User: The target is PdeM, a ligase-associated DNA damage response endonuclease from Pseudomonadota: MADEREVLVAGEPVLLHAERALFWPRARTLVIADLHLGKADHFRRAGIALPVGGTSHDLERLDALLELTGAERLLVLGDLLHGEIPEAPWLARWYAFRNRWASLLVDVVAGNHDRVLRRHPERAASMGLTLHAPYVHEAPFLFVHAAEDAPVGGEGYVLAGHLHPVLRLPGLPRLPVFRFADVGILPAFTTFAGGMPFDPVRDERVFVCAPGALVEMPVA

The starting minibinder is: MKLLDPQDQKYFDYYLELYNKIAALLAGMGPGDDPGEIRIHEDMLAILSNALQALIERDARRRAAAQ

Structure prediction before any mutation:
């Protein structure tokens, strides 16, 4: 069983998972950021040798999370795709995923990097996606791709992706994290992405995602 | 285990908590689980074990120097 932690975010109970996802039980919604479908395939087509990871692995991680949570909706906080869509091998894997989860609602909060889907809404529809931009407001949350996409004076606690937050700890590899301060930043979901190191500030809550473990870092 | 340096203690406690959670999960995994997933957990435990050992050895050197 994957490690998880119930936390209050803006007074709302949510579950943080070591597999880099947030489950919102009241809305039956699994929230992820920065899926980057096709990134590993793109590098392989360019002749770059890659270790374990990629689109199939990340979709299998999603399968497990959907089974575990019973989510009826997947909400993606931008950067769903990496690169252009046409004739990509990952697209077949995406359609297989959609067939496995035919009743699942898939909502995407599109950022600037999702231009292909924004330019081609018929393609988003064929992939079984509902696109939103620049945000989705569902109290108490305001979901965006990047924190700067939130409207000035907007209502709700901002939940975003985009930054790919990681912690650098002595003797450990970079580990993805959830960050909660004035806004909440989800880790990148894809296992094939680098990250942006940061220095935690006081009053910030940071939850480290290690394989099989989610542990809050004491920020003293 | 108590270390002399408070910052070392902070990392030690944190790494031990990570180690124990991952070790508990791995102990529940078996032949029906994905071998690649098992190896990922095993690799992380080895990394954490080395980091914990390094803190213990550092503390031993600090104690020797304090005499």
């Amino acid at each position: 069983m994957a490690d998880e932690r119930e936390v209050l975010v803006a007074g709302e109970p949510v579950l943080l998972h070591a597999e880099r996802a947030l489950f919102w039980p009241r809305a039956r919604t699994l929230v992820i950021a920065d899926l980057h479908l096709g990134k590993a395939d793109h590098f392989r087509r360019a002749g770059i040798a890659l270790p374990v990871g990629g689109t199939s692995h990340d979709l299998e991680r999603l399968d497990a999370l959907l089974e575990l949570t019973g989510a009826e909706r997947l909400l993606v906080l931008g950067d769903l795709l990496h690169g252009e869509i046409p004739e990509a091998p990952w697209l077949a894997r995406w359609y297989a995923f959609r067939n496995r989860w035919a009743s699942l609602l898939v909502d995407v909060v599109a950022g600037n990097h999702d231009r292909v889907l924004r330019r081609h809404p018929e393609r988003a529809a064929s992939m079984g996606l509902t696109l939103h931009a620049p945000y989705v407001h569902e109290a108490p949350f305001l979901f965006v791709h990047a924190a700067e996409d939130a409207p000035v004076g907007g209502e709700g606690y901002v939940l975003a992706g985009h930054l790919h937050p990681v912690l650098r700890l002595p003797g450990l590899p970079r580990l993805p994290v959830f960050r909660f301060a004035d806004v909440g930043i989800l880790p990148a979901f894809t296992t094939f992405a680098g990250g942006m190191p940061f220095d935690p500030v006081r009053d910030e809550r940071v939850f480290v995602c290690a394989p099989g473990a989610l542990v809050e870092m004491p920020v003293a | 285990m108590k270390l002399l340096d408070p910052q070392d203690q902070k990392y030690f406690d944190y790494y031990l908590e990570l180690y124990n959670k991952i070790a508990a999960l791995l102990a529940g995994m078996g032949p029906g689980d994905d071998p690649g997933e098992i190896r990922i957990h095993e690799d992380m435990l080895a990394i954490l074990s080395n980091a914990l050992q390094a803190l213990i050895e550092r503390d031993a050197r600090r104690r020797a120097a304090a005499q």

Where do they meet?

Reply: Two binder helices cover a largely nonpolar site formed by target loop L169 to P173, the strands and loops from V208 to A220, and the N-terminus. All structures and binding effects here are computed estimates, untested by experiment.

User: How does the binder variant L18→I/K21→H compare with the start, our initial reference?

Reply: It probably underperforms the reference. On helix 1, L18 touches target V215, while K21 contacts target A213 and V215 and forms a salt bridge with D3. The variant has no reliable pose. A shorter, mostly neutral histidine could forfeit that bridge, but either substitution may be responsible.

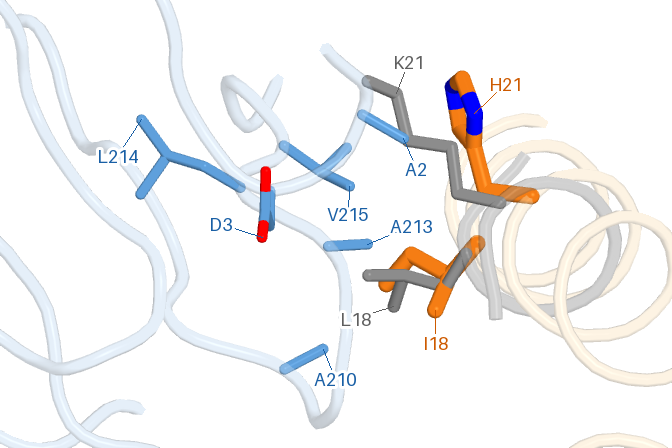
L18→I/K21→H near target A2, D3, A210 and A213 to V215, with old side chains gray, new ones orange and target residues blue. In every panel, a dashed line is a polar contact in that particular model; the text follows the consensus of the predictions, so the two can differ.

User: Does I40→A/I47→H improve recognition of the target?

Reply: Yes, predicted recognition improves, and this becomes the reference. On helix 2, A40 only grazes target P211, which isoleucine rests against. H47 keeps target P173 but loses L172, and binder M44 gains contact with P173. These contacts do not clearly explain the gain.

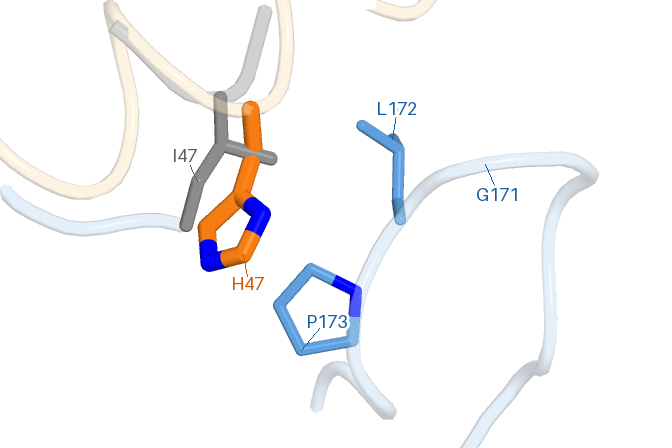
I47→H beside target G171, L172 and P173.

User: Does L25→Y/L48→E make this a weaker binder?

Reply: Yes, it is predicted to be far weaker. In the reference, L25 meets target G212 and L48 meets target L172. The variant cannot be placed reliably. A carboxylate against leucine is plausibly costly, though the tyrosine may also contribute.

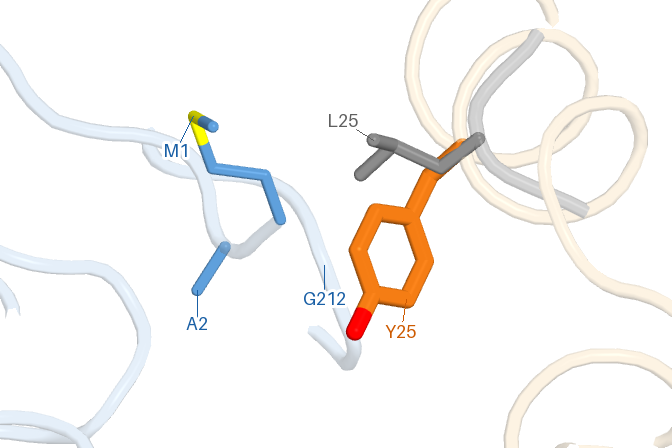
L25→Y overlaid on the reference pose, near target M1, A2 and G212.

User: Is the interaction likely to be reinforced by Y14→G/M44→V?

Reply: No, likely undermined. Binder Y14 lies against target L169, V208 and V215 to P218, and hydrogen-bonds to the V215 backbone. Glycine merely brushes V215 and M217, while binder V44 keeps target P211 but loses P173. Small gains nearby apparently cannot compensate, and glycine may also loosen helix 1.

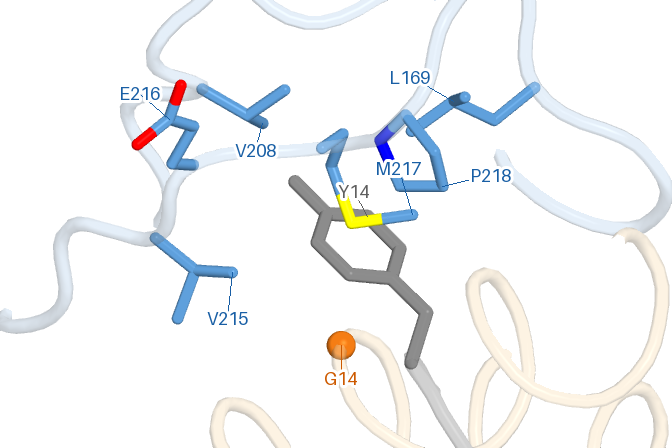
Y14→G among target L169, V208 and V215 to P218.

User: Evaluate Y11→F/L48→V against the reference.

Reply: It probably underperforms. Binder Y11 rests on target P170, and L48 on target L172. One substitution removes a hydroxyl and the other shortens a side chain, but without a dependable pose the cause stays open.

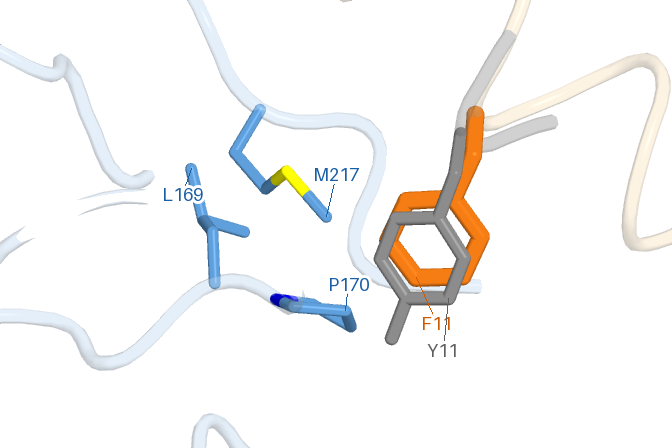
Y11→F beside target L169, P170 and M217.

User: Does E17→A/L48→Y confer better recognition?

Reply: No, predicted recognition worsens greatly, and no trustworthy pose emerges. In the reference, E17 touches target V215. Tyrosine may be too bulky for L48's place against target L172, although its effect is not isolated.

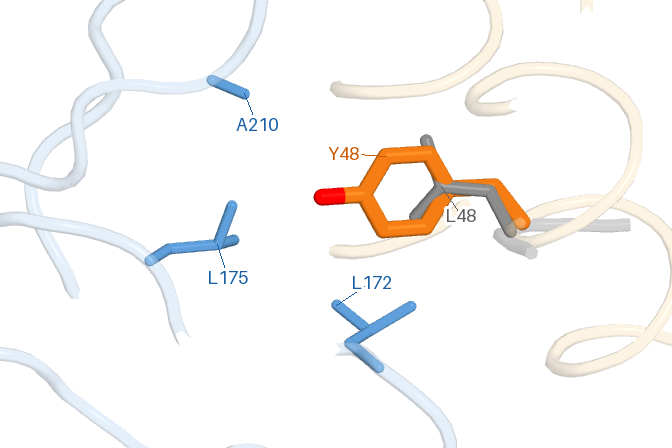
L48→Y overlaid on the reference pose, near target L172, L175 and A210.

User: Does Y15→T weaken binding?

Reply: Yes, predicted binding is much weaker. Y15, on helix 1, lies against target L169 and L172 and hydrogen-bonds to the P170 backbone. The variant's placement is uncertain, but threonine is presumably too short to do both jobs.

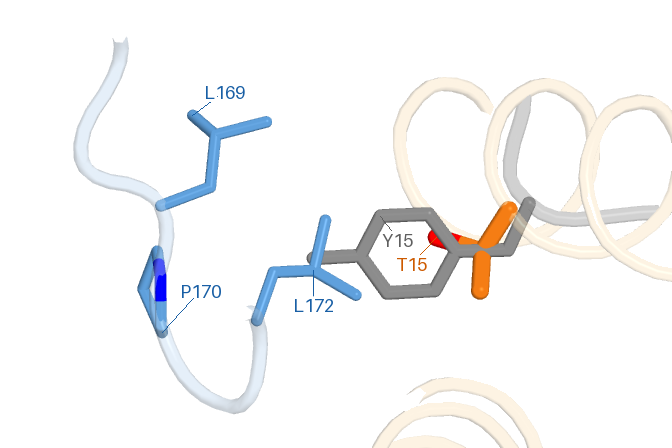
Y15→T beside target L169, P170 and L172.

User: Is Y14→L likely to reinforce the interaction?

Reply: Yes, likely by a large margin, and it joins the reference. Leucine keeps target L169, V208, V215, M217 and P218, giving up E216 and the hydrogen bond. Binder Y11 gains target L169, and K21 hydrogen-bonds to the target's L214 backbone. A compact aliphatic side chain may let helix 1 settle better into this hydrophobic patch.

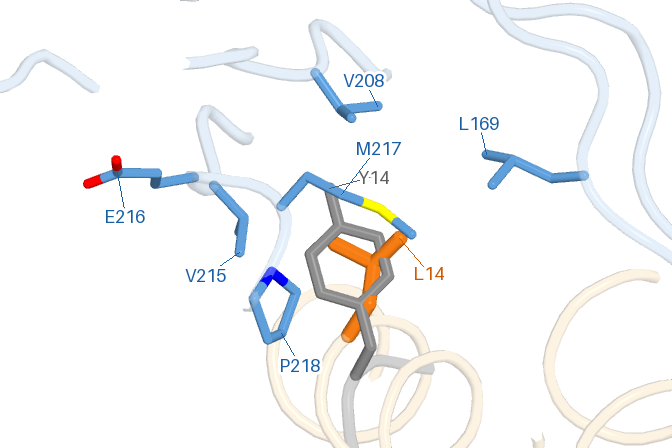
Y14→L among target L169, V208 and V215 to P218.

User: How does L14→M/L18→K compare with the reference?

Reply: It probably falls far short, and its pose is unresolved. Lysine brings charge to where L18 meets target V215, and flexible methionine may fill L14's patch less snugly. Either could explain the loss.

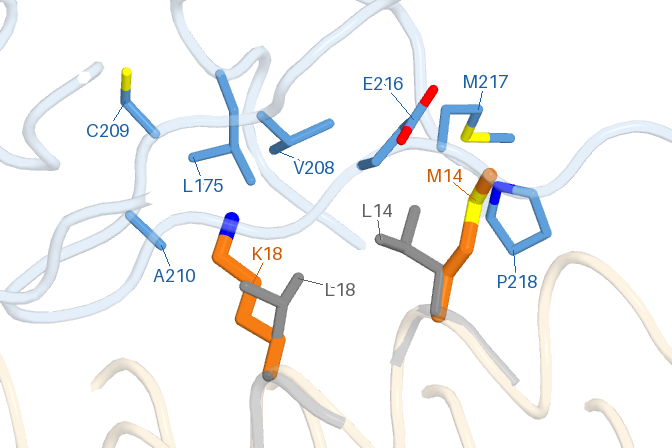
L14→M/L18→K overlaid on the reference pose, near target L175, V208 to A210 and E216 to P218.

User: Does L18→Y/E37→K improve recognition?

Reply: No, modelled recognition worsens sharply. Y18 reaches beyond target V215 to V208, A210 and A213 and hydrogen-bonds to the V208 backbone, but binder I22 loses target A213. Binder position 37 has no steady contact either way. The ring may crowd the interface despite touching more of it.

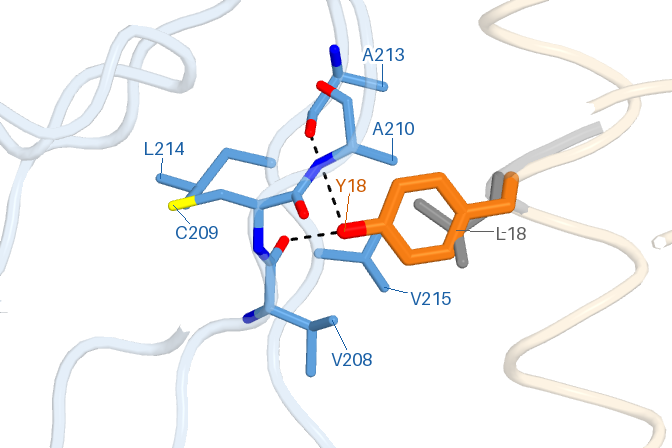
L18→Y beside target V208 to A210 and A213 to V215.

User: Does E17→R/A51→Y make the binder weaker?

Reply: Yes, much weaker in the prediction. Binder position 17 trades target V215 for a glancing contact with E216, position 51 shifts from target G171 to P170, and binder Y11 loses target M217. A large ring may fit poorly against this loop, but arginine could share the blame.

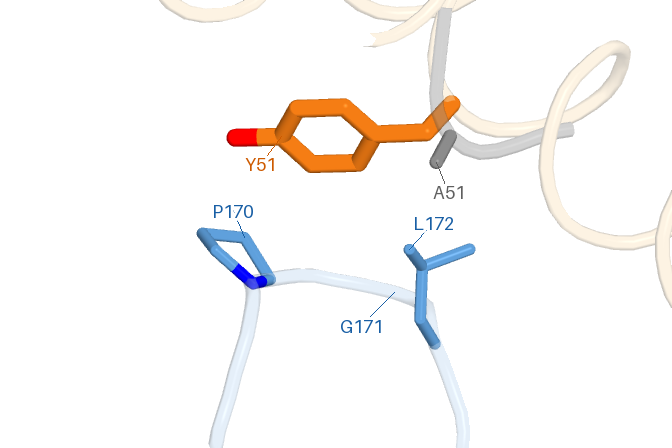
A51→Y beside target P170, G171 and L172.

User: Is the interaction likely to be reinforced by Y11→V?

Reply: No, likely undermined. Tyrosine spans target L169, P170 and M217, whereas valine holds no lasting contact, presumably for lack of reach. Binder L14 also loses target M217 and A51 loses target G171, although K10 gains a hydrogen bond to the target's V219 backbone.

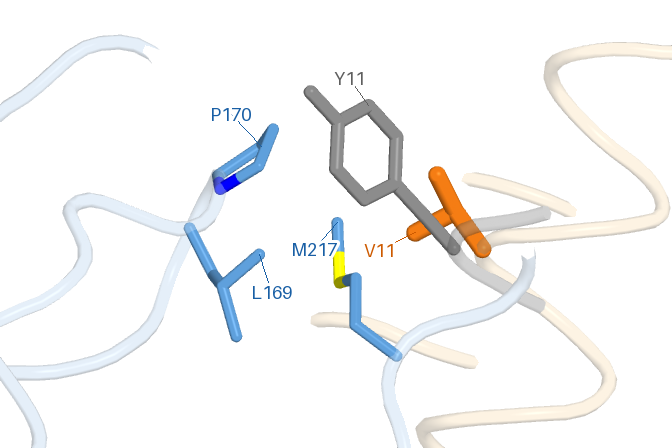
Y11→V beside target L169, P170 and M217.

User: Evaluate how Y11→N affects the binder.

Reply: It probably underperforms the reference. Asparagine only skims target L169 and P170. With both a small polar and a small nonpolar replacement falling behind, the ring's broad surface seems to matter.

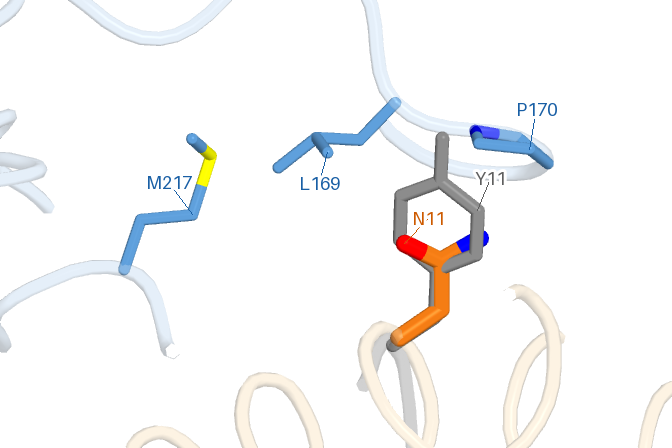
Y11→N beside target L169, P170 and M217.

User: Does E37→K alone improve recognition?

Reply: No, predicted recognition is about the same, so the reference stays. Neither side chain at this helix 2 position engages the target steadily. That points to L18→Y as the likely problem in the earlier pair.

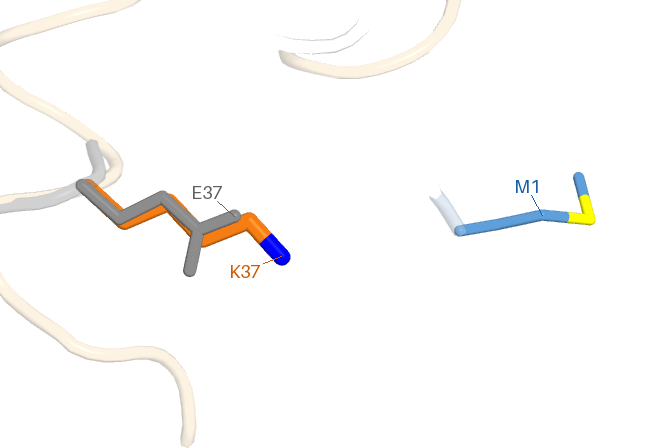
E37→K with target M1.

User: Does L14→F/H41→S weaken binding?

Reply: Yes, binding is expected to be far weaker. F14 keeps leucine's partners and adds target E216, S41 nearly loses histidine's contact with target P211, and binder A51 loses target G171. Since tyrosine also trails leucine at position 14, a ring may be too bulky there, though serine's share is unknown.

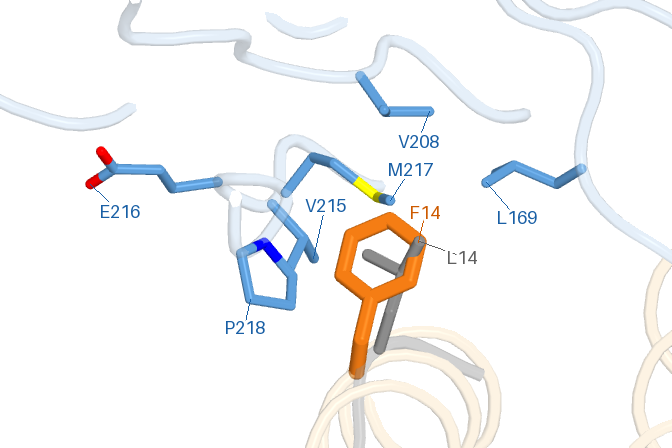
L14→F among target L169, V208 and V215 to P218.

User: Is H41→R likely to reinforce the interaction?

Reply: No, it is likely left as is, and the reference keeps H41. Arginine rests on target P211 as histidine does. Binder A40 gains fuller contact with that proline, while Y11 loses target M217. Either side chain seems large enough to reach the target from helix 2.

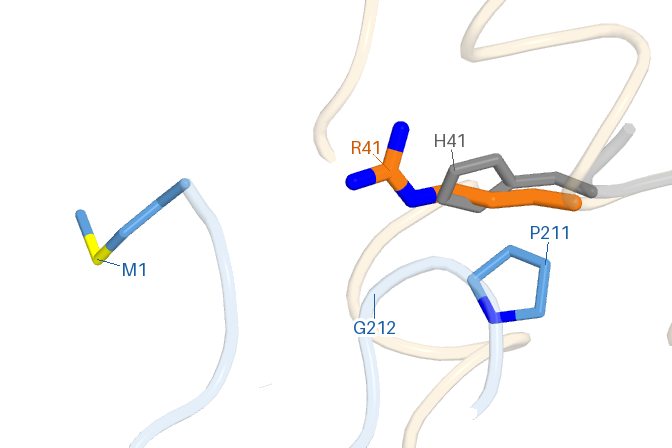
H41→R near target M1, P211 and G212.

User: How does K10→R/A40→L compare with the reference?

Reply: It probably outperforms the reference, and both substitutions are kept. Binder K10 contacts target M217, P218 and A220. Arginine retains M217 and A220, adds V219 and hydrogen-bonds to the P218 backbone. L40 sits against target P211, which alanine hardly reaches. Either or both may supply the gain.

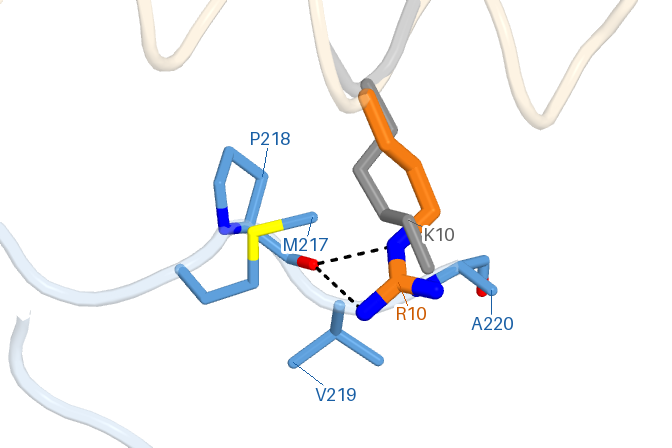
K10→R beside target M217 to A220.

User: Which design ranks best overall?

Reply: The one carrying K10→R/Y14→L/I40→L/I47→H, which has a confidently modelled interface and is predicted to bind far better than the start: MKLLDPQDQRYFDLYLELYNKIAALLAGMGPGDDPGEIRLHEDMLAHLSNALQALIERDARRRAAAQ

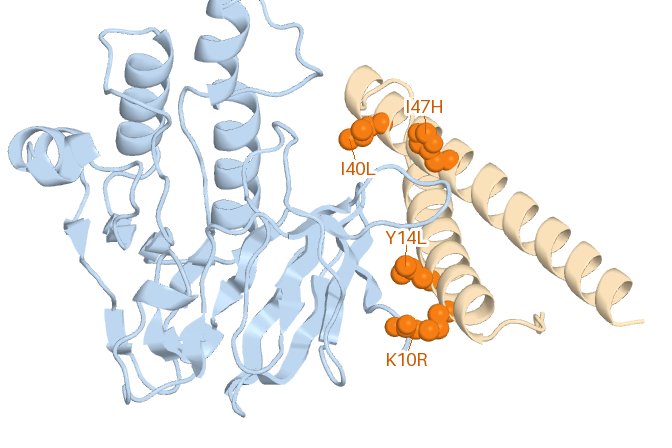
The final complex, with the target pale blue, the binder pale orange and side chains that differ from the start as orange spheres.

User: What does this target want from a binder?

Reply: The predictions favor nonpolar side chains of fitting size, bordered by polar contacts. On helix 1, the clearest preferences are leucine at 14 in the patch around target V208 and V215, and tyrosines at 11 and 15 against the target's P170 loop. Leucine also appears to suit 18. With support only from paired substitutions, they favor K21 near target D3, R10 along the target's P218 backbone and, on helix 2, L40 on target P211, H47 on P173, L48 on L172 and a small A51 by G171.

They argue against shrinking binder positions 11 or 15 and, less certainly, against rings at 14, 18, 48 or 51 and charges at 18 or 48. Extra contacts alone do not ensure better predicted binding.